The target was a DUF1272 domain-containing protein.

Target sequence: MLQLRPNCECCDRDLPPEARDAMICTFECTFCADCSETRFKGACPNCGGELVRRPIRPADKLKKYPPSQDRIRKPHPECAAA

Starting minibinder: MDEFDDEDLELAEKYYEEYKEEYERIKRENPGISNREARRIVARRATDAIYENEDLDDDKKWRKEIVLLEMLRRVKEEFDEEERRES

Predicted structure:
Amino acid sequence: MLQLRPNCECCDRDLPPEARDAMICTFECTFCADCSETRFKGACPNCGGELVRRPIRPADKLKKYPPSQDRIRKPHPECAAA
Amino acid sequence: MDEFDDEDLELAEKYYEEYKEEYERIKRENPGISNREARRIVARRATDAIYENEDLDDDKKWRKEIVLLEMLRRVKEEFDEEERRES
């Protein structure tokens, strides 16, 4: 099941399950759209793969499969240089 | 994938065919574009098309998005493997 992480790995902005500005790679690393575009130009800094908009989990599925509470932030060079 | 039924697999195959056609078009229209950048453009367009489709109910949209994401993951694995073999 797709992991819904709570925050942007770069800027720490909250990305709740209903957020329309969460971006993910195929390994589910999670960034806000602003960081994705302005700092990474659409490429995941961890795997180099494409960042795409994270699907919004329907409410009934969200009840069965709640979001991750693992708050992950990494010191990517692109995040500091901006 | 154990959670995909036959309909999901058929949809994944359709997405794969559409992905390949668009990828080849992008490469033709943008000589010199890297394979990675072309893949990024196509993947973003494909996922946005489902994401912004207001004719789909939430459950149907979610399912289509999950199938598309799985297809994209497998495509990335294929390209990554091909790069290793060509090195």
């Amino acid at each position: 099941m797709l992991q819904l992480r709570p925050n942007c790995e770069c800027c720490d902005r909250d990305l709740p399950p209903e957020a329309r500005d969460a971006m993910i790679c195929t390994f589910e690393c999670t960034f806000c759209a602003d960081c994705s575009e302005t700092r990474f130009k659409g490429a995941c800094p961890n795997c180099g793969g494409e960042l795409v908009r994270r699907p919004i989990r329907p409410a009934d599925k969200l009840k069965k499969y709640p979001p991750s509470q693992d708050r992950i932030r990494k010191p990517h060079p692109e995040c500091a240089a901006a | 994938m154990d959670e995909f039924d036959d309909e999901d697999l058929e949809l994944a195959e359709k997405y794969y065919e559409e992905y390949k056609e668009e990828y080849e078009r992008i490469k033709r229209e943008n000589p010199g574009i890297s394979n990675r950048e072309a893949r990024r453009i196509v993947a973003r367009r494909a996922t946005d098309a489902i994401y912004e489709n207001e004719d789909l109910d939430d459950d149907k949209k979610w399912r289509k998005e999950i199938v598309l994401l799985e297809m994209l993951r497998r495509v990335k694995e294929e390209f990554d493997e091909e790069e290793r073999r060509e090195s």

All structures and outcomes described here were computed, and none was measured in an experiment.

The first round introduced R40K, L69Q and L72D into the binder, which was then expected to bind far more weakly. R40 had rested against target G42 and E50, L69 against target P55, and L72 had grazed target T26 and E50. The variant could not be placed reliably, so its contacts were unknown, though replacing two leucines with polar residues may have cost nonpolar surface.

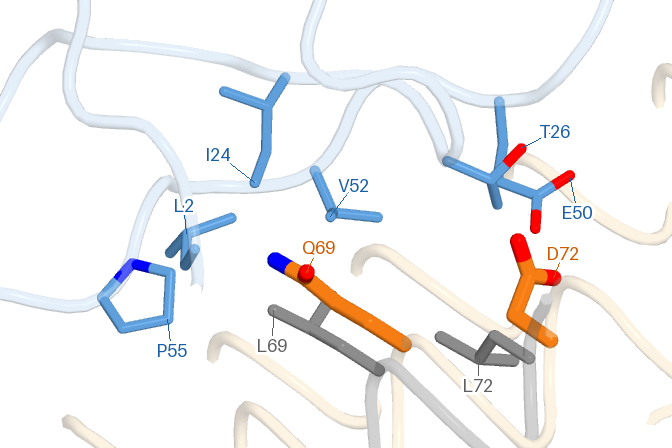
L69Q and L72D laid onto the earlier pose near target T26, E50 and P55, with old side chains gray, new ones orange and target residues blue. Here and below, any dashes link polar atoms that lie close in one sampled model; a bond that most other predictions lack is treated as absent in the text.

R36L, E65V and L72N, tried next on the starting design, were expected to reduce affinity sharply. R36 had donated a hydrogen bond to the backbone of target G48, which a leucine side chain cannot do, and E65 had touched target P55. Without a dependable binding mode, the responsible mutation remained unclear.

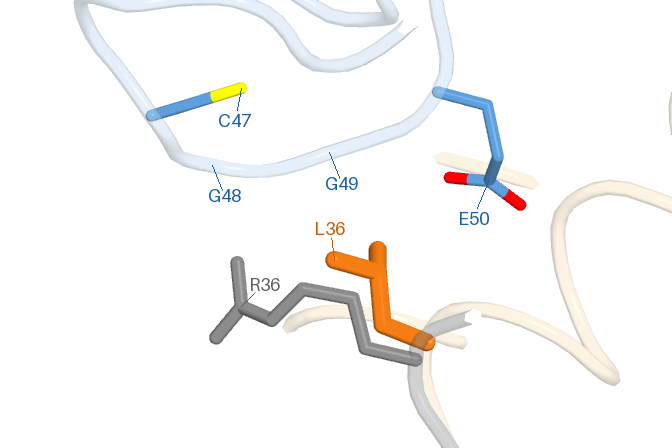
R36L beside target C47, G48, G49 and E50.

Round three combined Y51W, L72I and K76H, giving what was expected to be a much weaker binder. Y51 had lain against target R53 and I56, and K76 against target C47 and G49. Bulkier or stiffer side chains may have fitted poorly, but the modelled complex was too uncertain to tell.

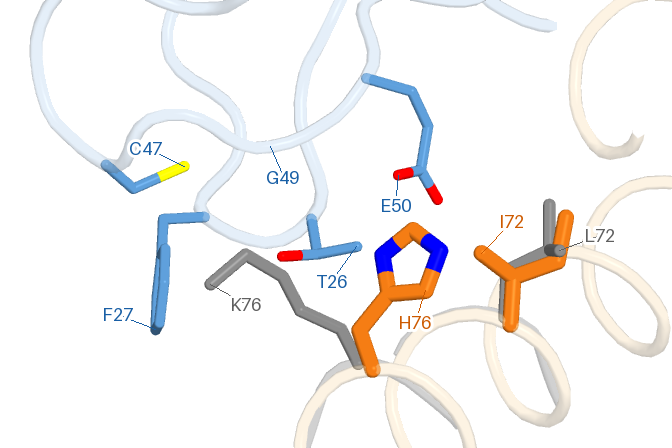
K76H and L72I laid onto the earlier pose near target T26, C47 and G49.

In round four, E52D, W62Y and E65L were expected to enhance affinity. D52 kept the salt bridge to target R53 with less side-chain contact. Y62 gave up the tryptophan's contact with target L2, but still covered target P55 through P58 and K61, and added a hydrogen bond to target R57. L65 met target P55 as glutamate had, with a nonpolar side chain plausibly better suited to a proline ring. No mutation could be credited alone, and all three passed into the current lead.

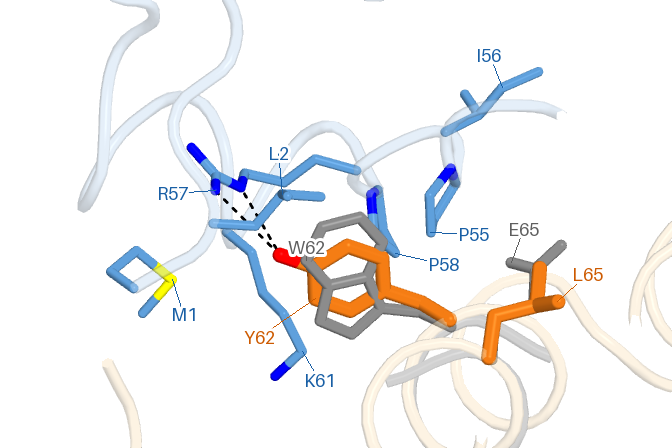
W62Y and E65L beside target L2, P55, R57, P58 and K61.

With D55N, K61E, K76N and D80R, round five was expected to yield a weaker binder than the current lead. K76 had touched target C47 and G49 and hydrogen-bonded to the C47 backbone. The shorter asparagine bonded to target T26 instead, suggesting that reach mattered here. Binder N55 stayed clear of the target, while E61 and R80 only brushed it.

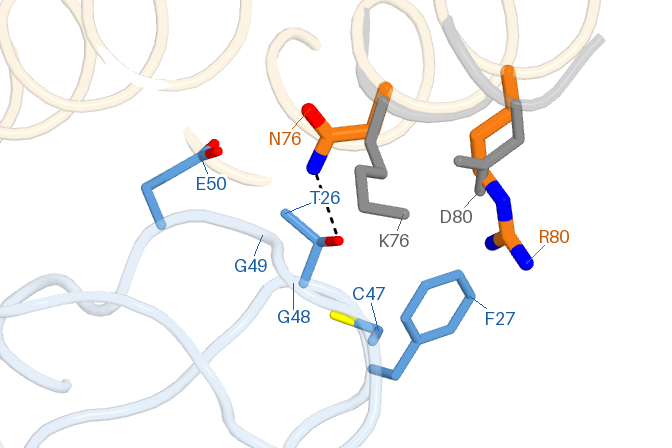
K76N and D80R near target T26, F27, C47 and G49.

Round six brought M1F, A43L, Y62F and K76L, and a large drop in affinity was expected. Lacking the hydroxyl, F62 lost the hydrogen bond to target R57, along with contact to target K61. L76 left target C47 and G49 for F27. Binder L43 still touched target E50, but R40 no longer did, and F1 had no lasting contact. The lost polar interactions probably contributed.

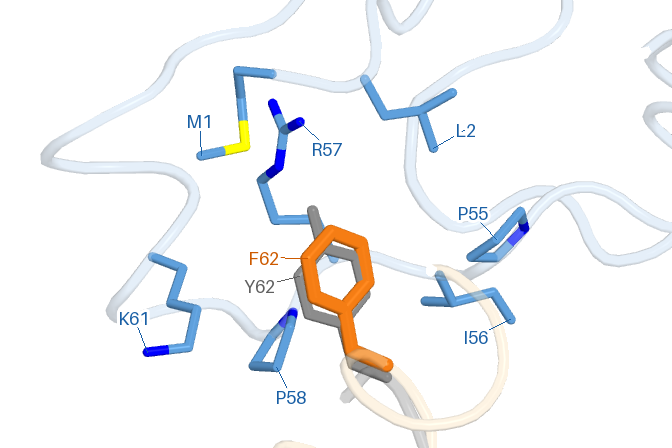
Y62F beside target P55 through P58 and K61.

M1G, E3D, Y16R and T47N followed in round seven, and the result was expected to be a stronger binder. T47 had touched only target V52, whereas N47 also reached target R53 and hydrogen-bonded to its backbone. Binder L69 also gained contact with target L2. The other mutated residues made no persistent target contact, so N47 was the likeliest contributor, although it was not tested alone. This variant became the current lead.

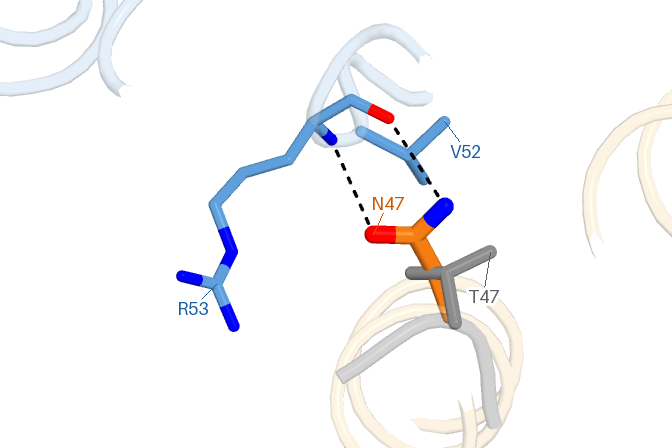
T47N beside target V52 and R53.

Affinity was expected to fall steeply with round eight's R40M, A43K, D58L and Y62E. Binder R40 and A43 had both lain against target E50, and D58 had skimmed target P58. No trustworthy complex emerged, but removing the Y62 ring, with its broad contact surface, was one plausible cause.

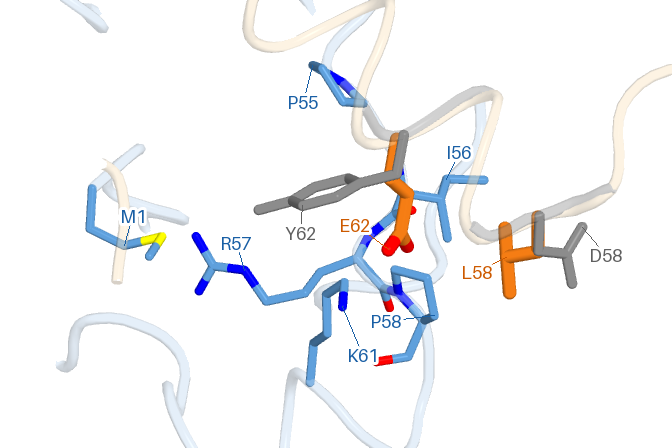
Y62E and D58L laid onto the earlier pose near target R57, P58 and K61.

Round nine tested R44F, D59Y and L65W, which were expected to make a far weaker binder. Binder R44 had sat near the like-charged target R53, and D59 near target D60. Both pairings disappeared, as F44 met target M23 and Y59 met target P58 and K61. W65 extended from target P55 to I56, while N47 lost some contact with target R53. These mostly attractive changes did not explain the outcome.

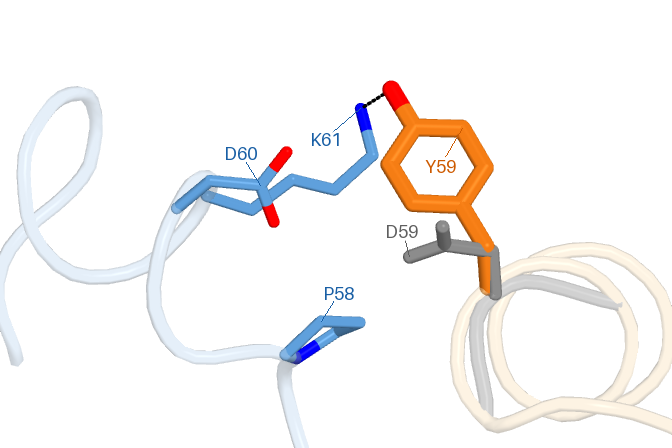
D59Y beside target P58, D60 and K61.

The mutations of round ten, D2N, E24R, R36K and K76H, were expected to reduce affinity. Though still positive, K36 did not keep arginine's hydrogen bond to the target G48 backbone. H76 touched target F27 instead of C47 and G49. Binder positions 2 and 24 contributed little contact before or after, so losing hold of the target's C47 to G49 loop seemed the likelier cause.

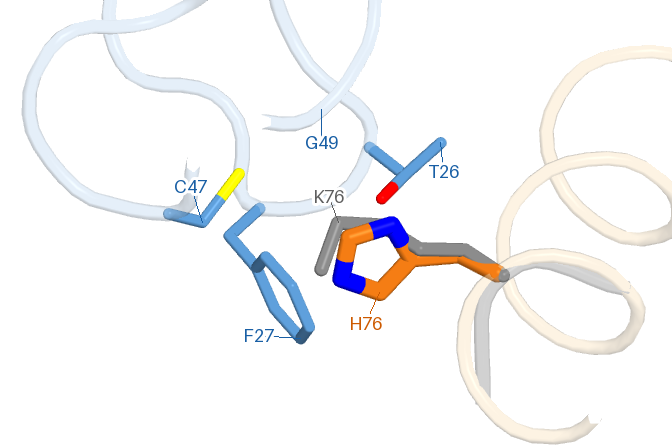
K76H near target T26, F27, C47 and G49.

Round eleven's G1S, R40D, N47Y and R73T produced what was expected to be a much weaker binder. D40 gave up arginine's contacts with target A43, G49 and E50 and put a negative charge near E50, a probable repulsion even though binder R44 now formed a salt bridge there. Y47 preserved the asparagine's contacts, T73 retained only a faint touch on target T26 and F27, and S1 grazed target M1.

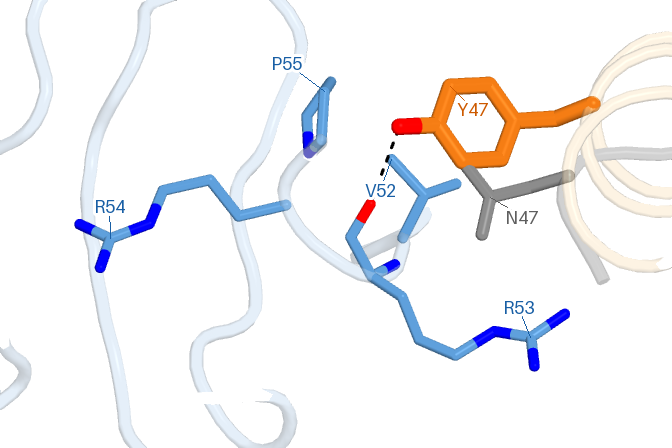
N47Y beside target V52 through P55.

A weaker binder was expected from G1K, L69Q and K76L in round twelve. L69 had nestled against target L2, I24 and P55, whereas Q69 kept only I24 and hydrogen-bonded to the target C25 backbone. L76 lost target C47, and K1 hardly met the target. The new polar interactions, including a salt bridge from binder R39 to target E50, apparently did not repay these losses.

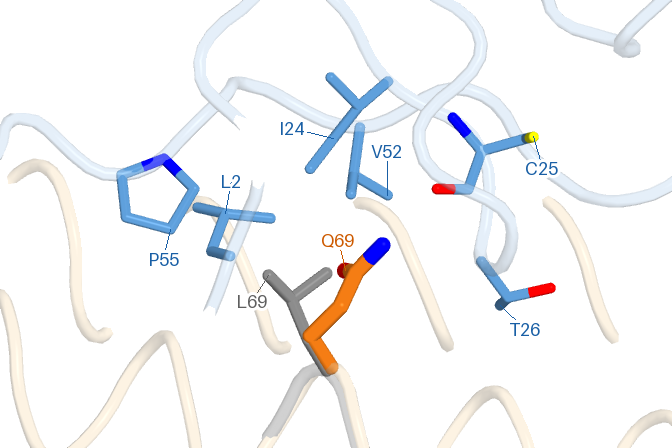
L69Q near target L2, I24, C25 and P55.

In round thirteen, R36E, D48E and R73T were expected to lower affinity. E36 lost the hydrogen bond to target G48. E48 kept its charge but not the salt bridge to target R53, suggesting that aspartate's length suited this spot. T73 still touched target T26, as arginine had.

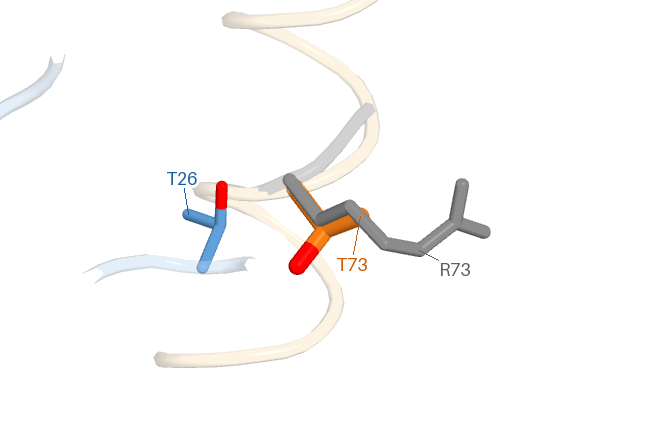
R73T beside target T26.

R44A, N47S and L65I made up round fourteen and were expected to weaken binding greatly. A44 removed a positive charge near target R53, and I65 still met target P55. However, S47 touched only target V52, losing the backbone hydrogen bond, and binder D52 lost its salt bridge to target R53. A looser grip on that arginine may have contributed, although binder Y51 now bonded to its backbone.

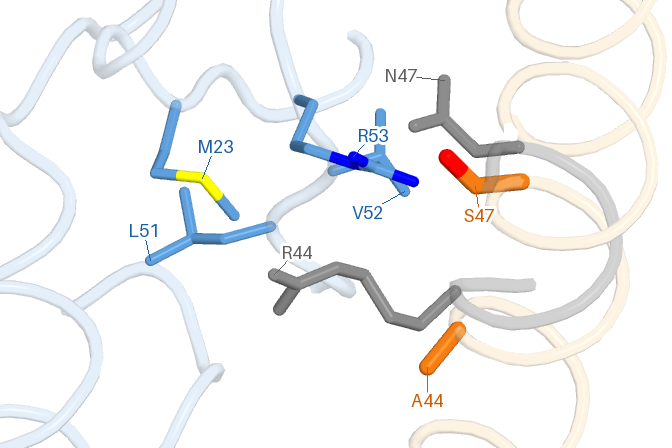
N47S and R44A near target M23, V52 and R53.

Round fifteen introduced D2N, R40H and N47V, and affinity was expected to stay about the same. V47 kept target V52 but lost R53, and N2 made no lasting contact. H40 retained arginine's contacts and added hydrogen bonds to the backbones of target G48 and E50. Gains and losses may have cancelled, so the hydrogen bond from position 47 did not appear indispensable. The current lead was retained.

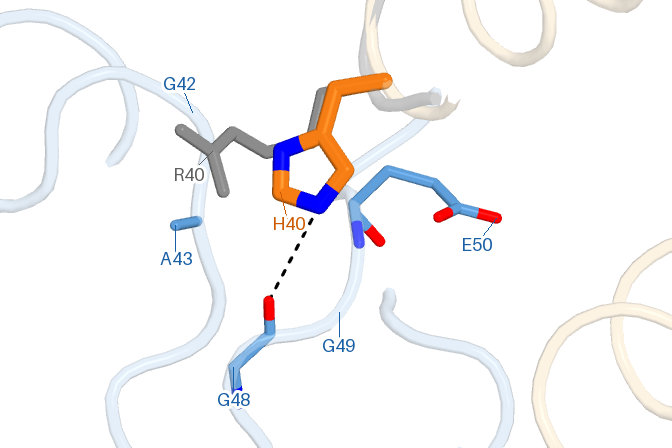
R40H beside target A43, G48, G49 and E50.

Round sixteen made D2E, Y51F and L65F, a combination expected to reduce affinity severely. F51 kept target R53 but exchanged I56 for R20. F65 still met target P55, E2 still grazed target M1, and binder L69 lost target L2. These modest shifts did not readily account for so large a change.

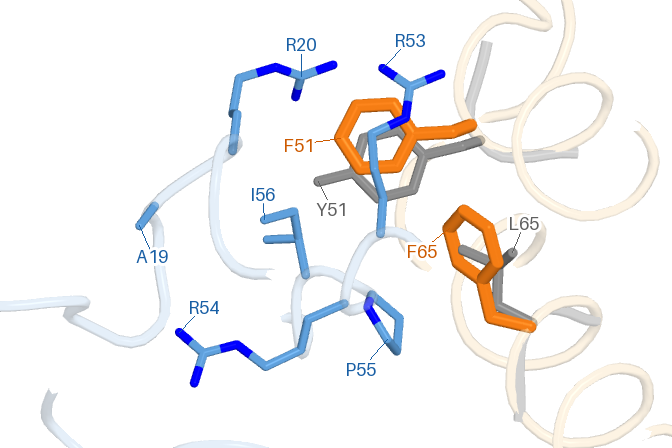
Y51F and L65F near target R20, R53, P55 and I56.

The best design overall came from round seven and was expected to be a stronger binder than the start, with a confidently modelled interface. It carried M1G, E3D, Y16R, T47N, E52D, W62Y and E65L.

Final sequence: GDDFDDEDLELAEKYREEYKEEYERIKRENPGISNREARRIVARRANDAIYDNEDLDDDKKYRKLIVLLEMLRRVKEEFDEEERRES

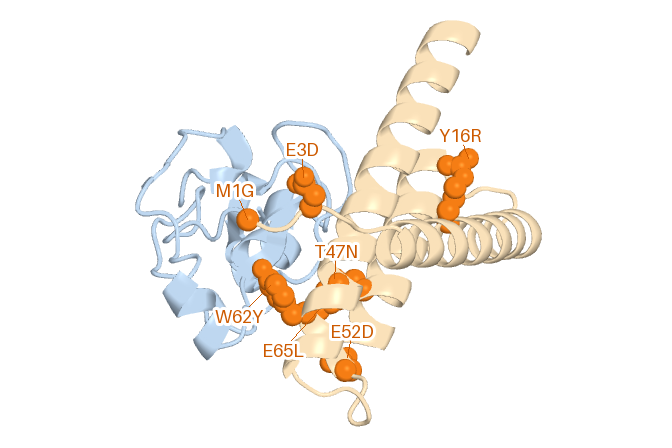
The final complex, with the target pale blue, the binder pale orange and side chains that differ from the start as orange spheres.

Because mutations always came in groups, the preferences at individual positions remained inferences. On the binder's second helix, the predictions favored R36 for bonding to the target G48 backbone, arginine or possibly histidine at 40 beside target E50, and a small residue at 43. Around target R53, they favored N47 for the backbone, short acidic D48 and D52 for salt bridges, and Y51 reaching across to target I56.

On the third helix, they favored Y62, with its ring along target P55 to P58 and its hydroxyl available to R57. Leucines at 65 and 69, together with I66, suited the nonpolar surface of target L2, I24 and P55, while the long K76 reached target C47 and G49. The predictions argued against an acid at 40, a polar residue at 69, large aromatics at 65, and giving up R36, Y62 or K76. Removing the like-charge pairings at binder 44 and 59 brought no predicted benefit in the combinations tried.